# Reading a minibinder interface on a HicB-like antitoxin

The binder covers a patch of strands and a neighbouring helix, with exposed aromatic side chains and acidic residues around its edges. This surface belongs to a bacterial HicB-like antitoxin domain-containing protein.

Target: MRYPIVVHKDSDSDYGVTVPDIPGCFSAGDTLDTAIENAIEAIECHVEGLLIDGEDIPQPGFAEVHHQNPDFEGGTWAIASVDLSKLSGKAKRINITVPERLLTKIDAKATELGENRSNFLVTAAMEYMSKSV

Starting binder, 76 residues: SEELEELLEYVEELAERLARGEPIDVSWDELEEDLVDVFGEHGFNRRRIRVLFRRKRAKDEKILITAFMFQLRRRR

Predicted complex (target, then binder):
Amino acid sequence: MRYPIVVHKDSDSDYGVTVPDIPGCFSAGDTLDTAIENAIEAIECHVEGLLIDGEDIPQPGFAEVHHQNPDFEGGTWAIASVDLSKLSGKAKRINITVPERLLTKIDAKATELGENRSNFLVTAAMEYMSKSV
Amino acid sequence: SEELEELLEYVEELAERLARGEPIDVSWDELEEDLVDVFGEHGFNRRRIRVLFRRKRAKDEKILITAFMFQLRRRR
Repeated sequence: MRYPIVVHKDSDSDYGVTVPDIPGCFSAGDTLDTAIENAIEAIECHVEGLLIDGEDIPQPGFAEVHHQNPDFEGGTWAIASVDLSKLSGKAKRINITVPERLLTKIDAKATELGENRSNFLVTAAMEYMSKSV
Repeated sequence: SEELEELLEYVEELAERLARGEPIDVSWDELEEDLVDVFGEHGFNRRRIRVLFRRKRAKDEKILITAFMFQLRRRR
């Protein structure tokens, strides 16, 4: 996906970056290159958070529309190319090996929560990954 | 708002000290909560602002200050 980004800098500051199509997604860097790299990382992090919350990924708008917004006056425009394909909601069938006694516990807990096995496992994995951050 | 303007002035001072290579004495927990509150009052998701703050702090405190400074200016 390609998102327009706007980069601002004062004479005495580092570079600040805004992603107009993703409210609350912003970054900075000490060079233009690092500001862009950090913005791409921020978009990935923000989109991951949206998917965890079950929200839609914001679609990129036209850069020309944002160029007319006076809030971004004085900024330098660029395009952040972000590979979000690994974060898509498209399901894949996989096979895993689980010890039988553990699988019984997993299924019992999933049923208690009103979930199927697949939903339970995906939710648990997402919670574990959030703790590692 | 007056809270936003006060917070912006504080964050701008931090950015100036960092640009001069001067040490800063910051209660990061208080700054986090102040930023979360101001952005939350402007319609942003509080949890996402907190995650953004913590990720940027872990990476670079100057990046954190610069990023939030520009965003506060836009909300002014």

The binder engages mainly through helices 3 and 4. All structures and binding changes here are computed predictions, unconfirmed by experiment. Each variant is built on and compared with the current lead, initially the starting binder. Residues belong to the binder unless labelled as the target's.

## 1. L52V and R74L

L52 rests on target F26, and R74 on target F72. The modelled interaction gets much weaker, and no reliable placement emerges. Valine may be too short to reach the ring, though either substitution could be responsible.

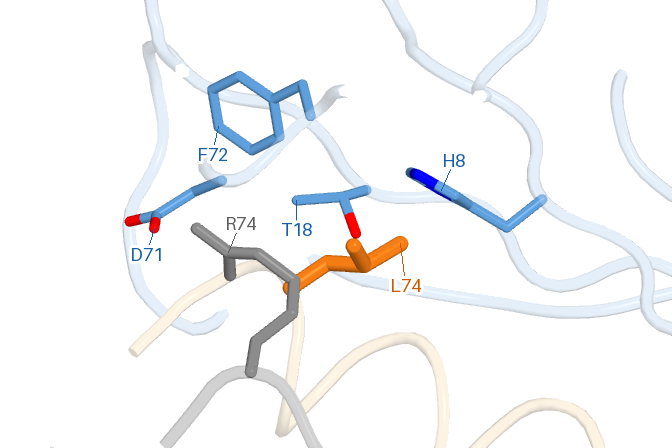
R74L, overlaid on the earlier pose, near target T18 and F72, with the old side chain gray, the new one orange and target residues blue. Throughout, dashed lines are the polar contacts of just the one model drawn; the text counts only contacts that most of the models share.

## 2. K62M and T66V

K62 forms a salt bridge with target D14, while T66 touches target D14 and A28. Predicted binding weakens sharply, leaving the pose uncertain. Removing both a positive charge and a hydroxyl beside an aspartate is a plausible cause.

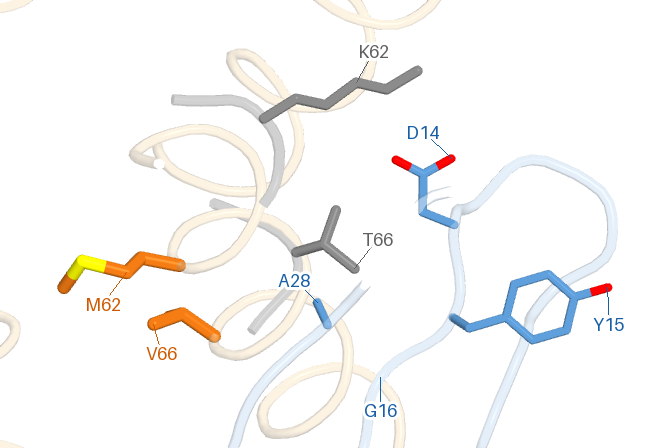
T66V and K62M, overlaid on the earlier pose, near target D14 and A28.

## 3. I24V and Q71A

Loop residue I24 has no lasting target contact; Q71 hydrogen-bonds to target T18 and lies against target F26. The modelled interaction gets stronger, making this the current lead.

A71 gives up the hydrogen bond but still touches target F26. F39 now reaches that ring and I63 meets target G29, while R48, K56 and A67 each lose a contact. A smaller residue may let the binder settle differently, although I24V could contribute.

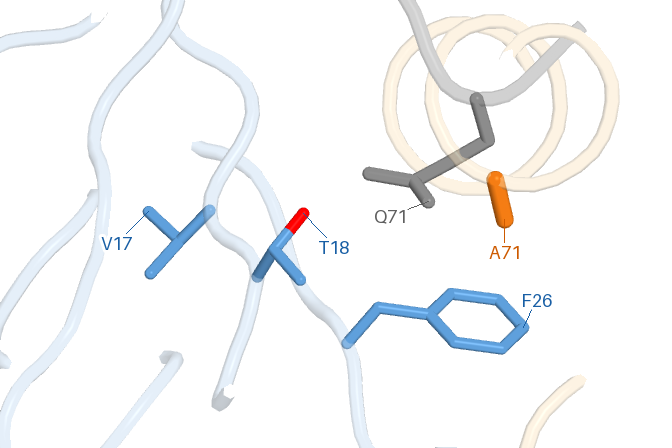
Q71A beside target T18 and F26.

## 4. R47Y, L52V and F68L

R47 pairs with target D53, and both L52 and F68 contact target F26. This variant has a far weaker modelled interaction and no dependable pose. It removes a charge and shrinks two neighbours of the ring, any of which could matter.

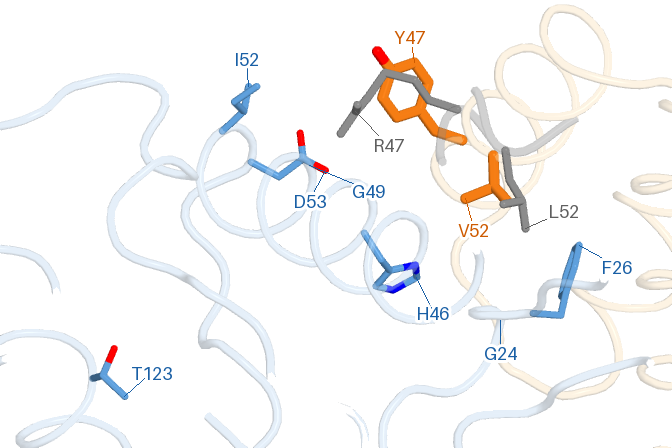
R47Y and L52V near target F26 and D53.

## 5. E41A, K56L and L64A

Binder E41 and L64 make no consistent target contact, whereas K56 hydrogen-bonds to and leans on target S27. Together the substitutions strengthen the modelled interaction, and all three carry forward.

L56 keeps the packing without the hydrogen bond, and K59 likewise trades its hydrogen bond to target N38 for packing. Nonpolar contact seems sufficient at 56, but the contacts do not clearly explain the gain.

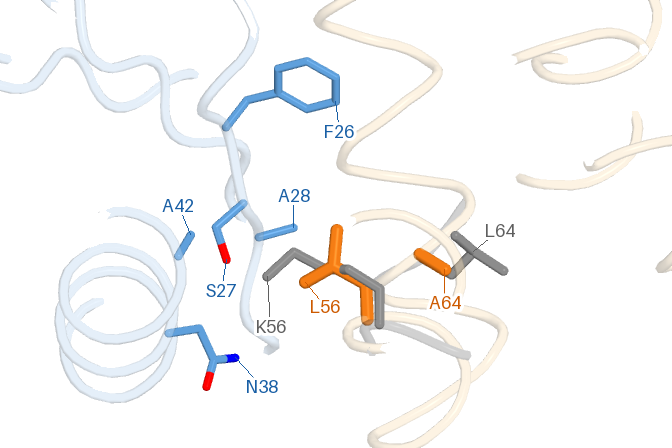
K56L and L64A near target S27 and N38.

## 6. R48I and K62R

R48 bridges to target D53 and E55 and touches target G49; K62 pairs with target D14. The modelled interaction becomes much weaker.

The binder shifts, with I48 against target H46 and L50, while R62 retains its salt bridge. Losing two charge pairs at 48 is the likelier cause.

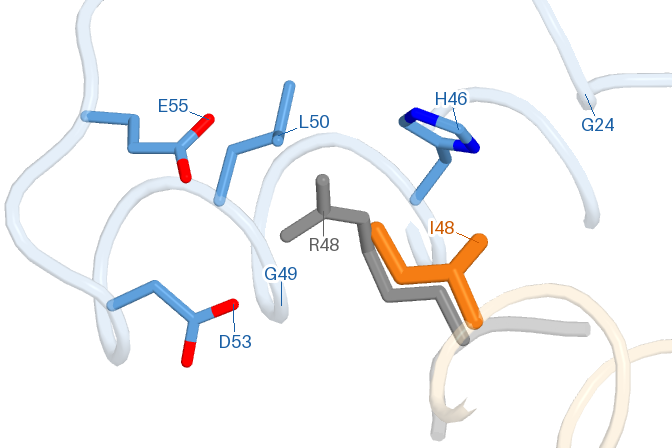
R48I among target H46, L50, D53 and E55.

## 7. A19N, I63L and T66Y

A19 only grazes target D12. I63 sits on target A28 and G29, and T66 on target D14 and A28. The result is a large drop in predicted binding strength.

N19 hydrogen-bonds to the target D12 backbone, L63 touches target A28 and N38, and Y66 lies on target S13 and D14. Other contacts form, but I49 leaves target F26 and L56 leaves target S27. The bulky tyrosine may disturb the fit across the strands.

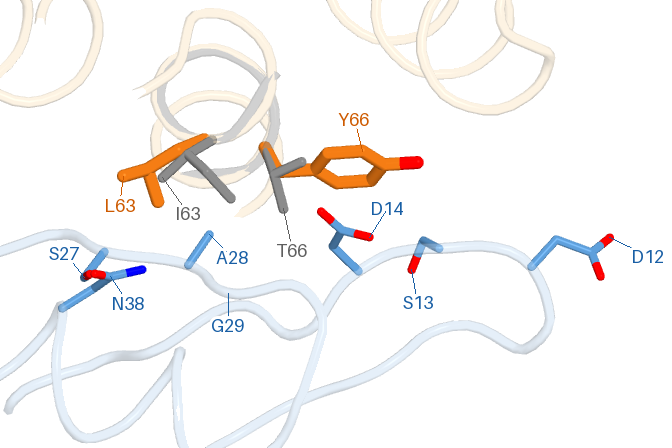
I63L and T66Y near target S13, D14, A28 and N38, with the old binder overlaid on the new pose.

## 8. R47H and K59F

R47 pairs with target D53, while K59 pairs with target E41 and touches target N38. The modelled interaction weakens greatly, and the binder cannot be placed reliably. Neither replacement is ordinarily charged, so both salt bridges are probably forfeited.

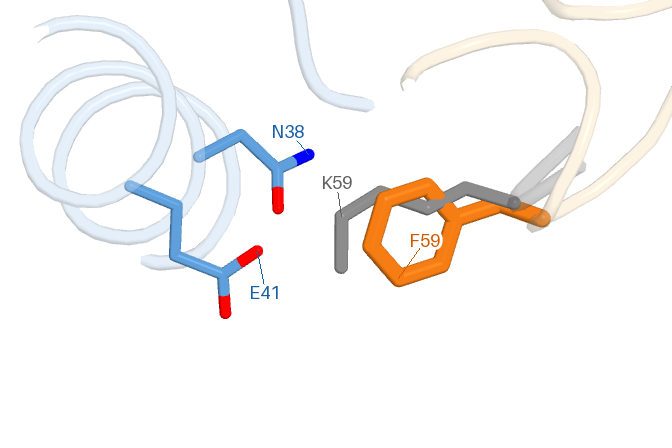
K59F, overlaid on the earlier pose, near target N38 and E41.

## 9. K59H and K62E

These lysines pair with target E41 and D14, respectively. Predicted binding is far weaker, with no trustworthy pose. Histidine is shorter and mostly neutral, and glutamate would likely repel target D14.

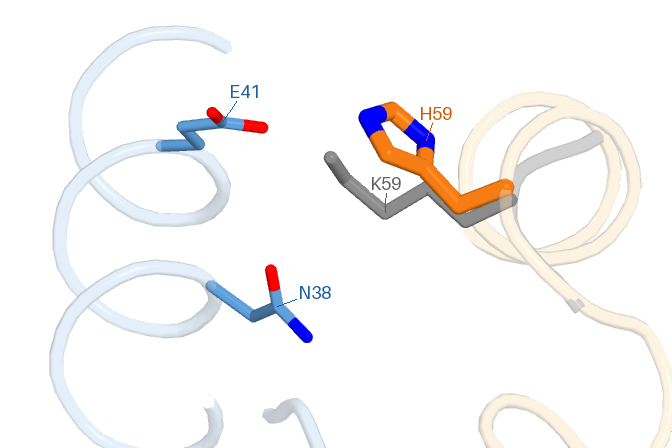
K59H, overlaid on the earlier pose, beside target N38 and E41.

## 10. R55W, F70K and A71L

R55 lies on target C45, A71 on target F26, and F70 across target H8, K9, D10 and G16. A much weaker modelled interaction follows, without a settled pose. Lysine lacks the ring's flat face, and the other substitutions may crowd the interface.

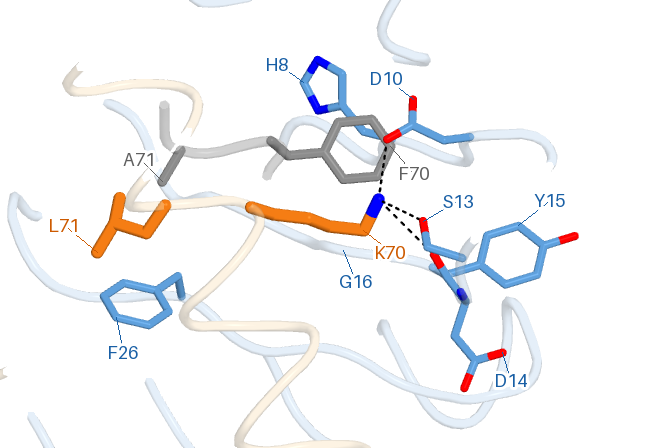
F70K and A71L near target H8, G16 and F26.

## 11. F44H and R74I

F44 covers target P23 and G24. R74 touches target T18 and F72 and hydrogen-bonds to the threonine. The modelled interaction grows stronger, and this pair joins the current lead.

H44 keeps only target P23, I74 packs against both former partners, and R55 gains a salt bridge to target E41. Branched isoleucine may suit the threonine methyl and aromatic ring, though its contribution is not isolated. Variant 1 also had a nonpolar residue here, which casts more suspicion on its L52V.

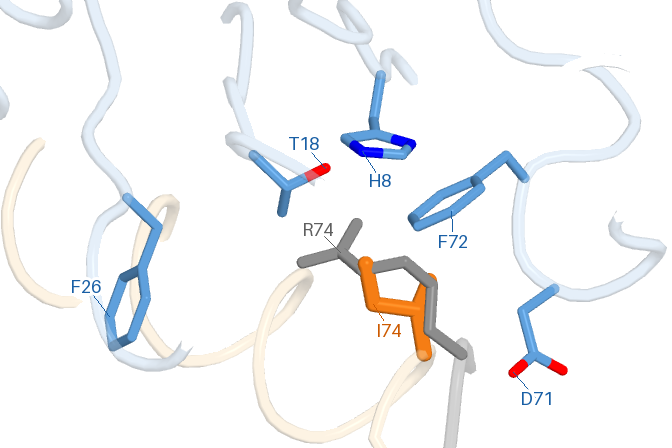
R74I beside target T18 and F72.

## 12. P23E and L52R

Binder P23 has no regular target partner, and L52 rests on target F26. The modelled interaction is essentially unchanged, so the current lead stays.

R52 keeps that contact, touches target A42 and pairs with target E41. The tail residue R76 also reaches target G24 and F72. Arginine's long stem may stand in for leucine, but the extra contacts bring no net gain.

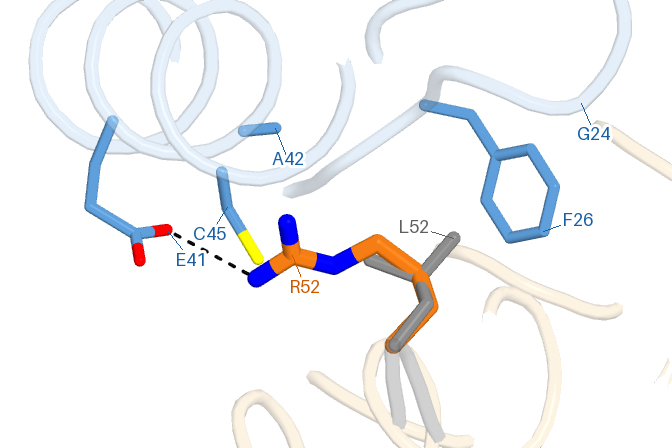
L52R near target F26, E41 and A42.

## 13. F70N and I74Q

F70 spans target H8, K9, D10 and G16, while I74 contacts target T18 and F72. Here the modelled interaction gets far weaker and the pose is unresolved. Polar amides probably replace this packing poorly, particularly at 70, since 74 has already accommodated arginine.

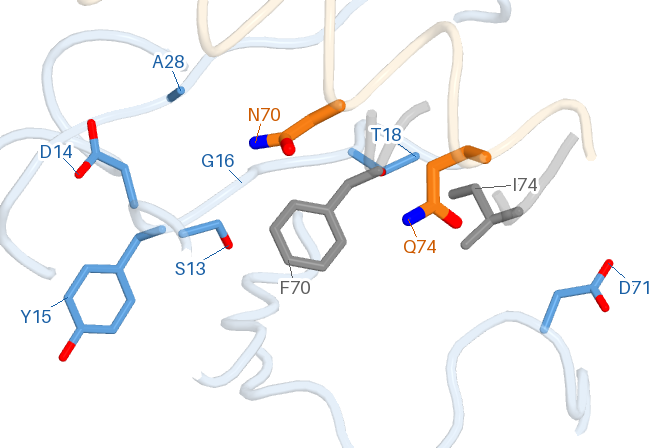
F70N and I74Q near target G16 and T18.

## 14. Y10R, V51T and L52R

Of these residues, only L52 consistently touches the target, at F26. Predicted binding stays about level, and the current lead is retained.

R52 contacts target F26 and A42, hydrogen-bonding to the latter's backbone, while R48 loses target G49. Reach appears to matter more than charge at 52.

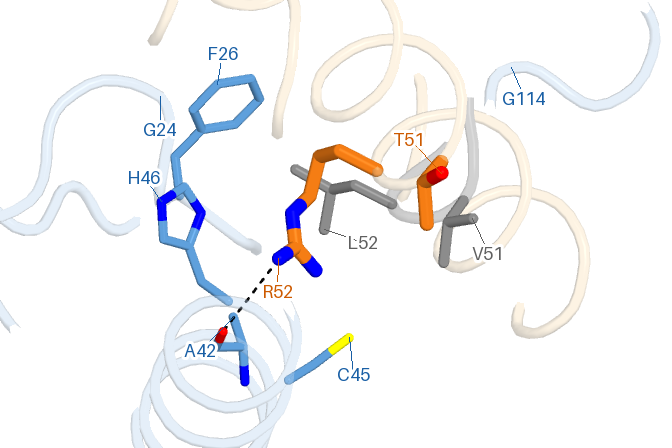
L52R and V51T near target F26 and A42.

## 15. F39Y, K59L and K62R

F39 touches target F26, K59 engages target N38 and E41, and K62 pairs with target D14. The modelled interaction is much weaker, and no convincing pose appears. Charge loss at 59 is a recurring suspect, but K62R also featured in variant 6, and the tyrosine hydroxyl could interfere.

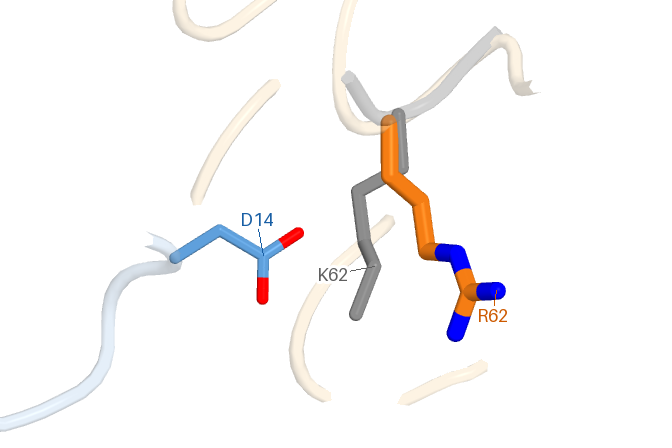
K62R, overlaid on the earlier pose, beside target D14.

## 16. R55Q and A71L

R55 pairs with target E41 and lies on target C45; A71 faces target F26. Predicted binding weakens drastically, leaving the placement in doubt. Glutamine cannot form the salt bridge, and leucine may crowd the ring, as suspected in variant 10.

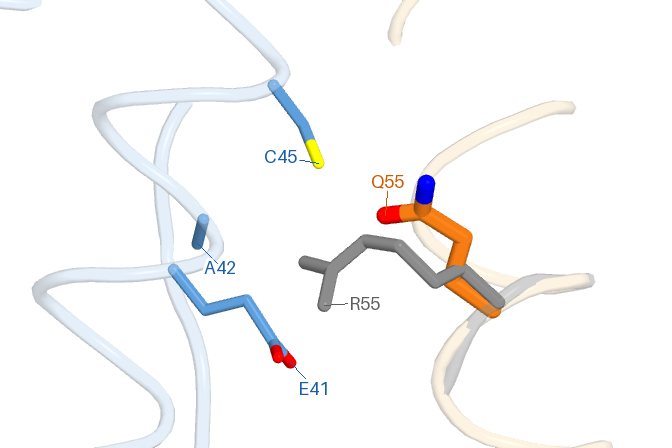
R55Q, overlaid on the earlier pose, near target E41 and C45.

## What the target wants

Variant 11 is the best overall, carrying I24V, E41A, F44H, K56L, L64A, Q71A and R74I. Its interface is confidently predicted, and its modelled interaction is much stronger than the starting binder's.

Final binder: SEELEELLEYVEELAERLARGEPVDVSWDELEEDLVDVFGAHGHNRRRIRVLFRRLRAKDEKIAITAFMFALRIRR

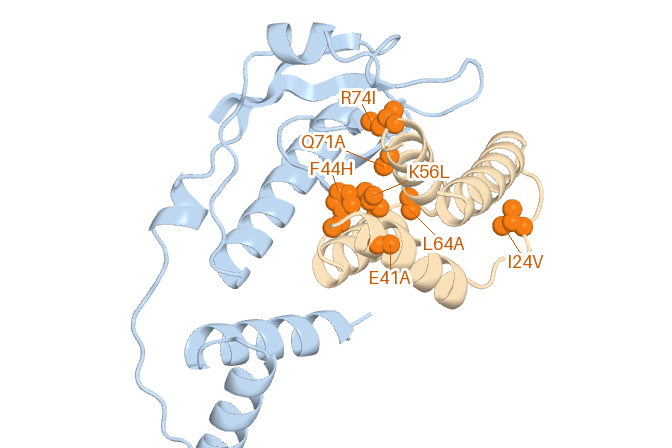
The final complex, with the target pale blue, the binder pale orange and side chains changed from the start as orange spheres.

Because substitutions came in groups, individual preferences remain inferences. The predictions favor nonpolar packing around target F26, supplied by F39, I49, L52, F68 and a small A71. Along the strands they favor L56, I63, a compact T66, an aromatic F70 and a branched I74. Hydrogen bonds at 56, 71 and 74 appear dispensable.

Around that packing, they favor positive side chains facing the target's acids: R47 at target D53, R48 at target D53 and E55, R55 and K59 at target E41, and K62 at target D14. R73 also pairs with target D10, though it was never varied. The predictions argue against removing the charges at 47, 48, 55, 59 or 62, shortening 52 to valine, replacing the ring at 70 with a polar side chain, or putting tyrosine at 66 or leucine at 71.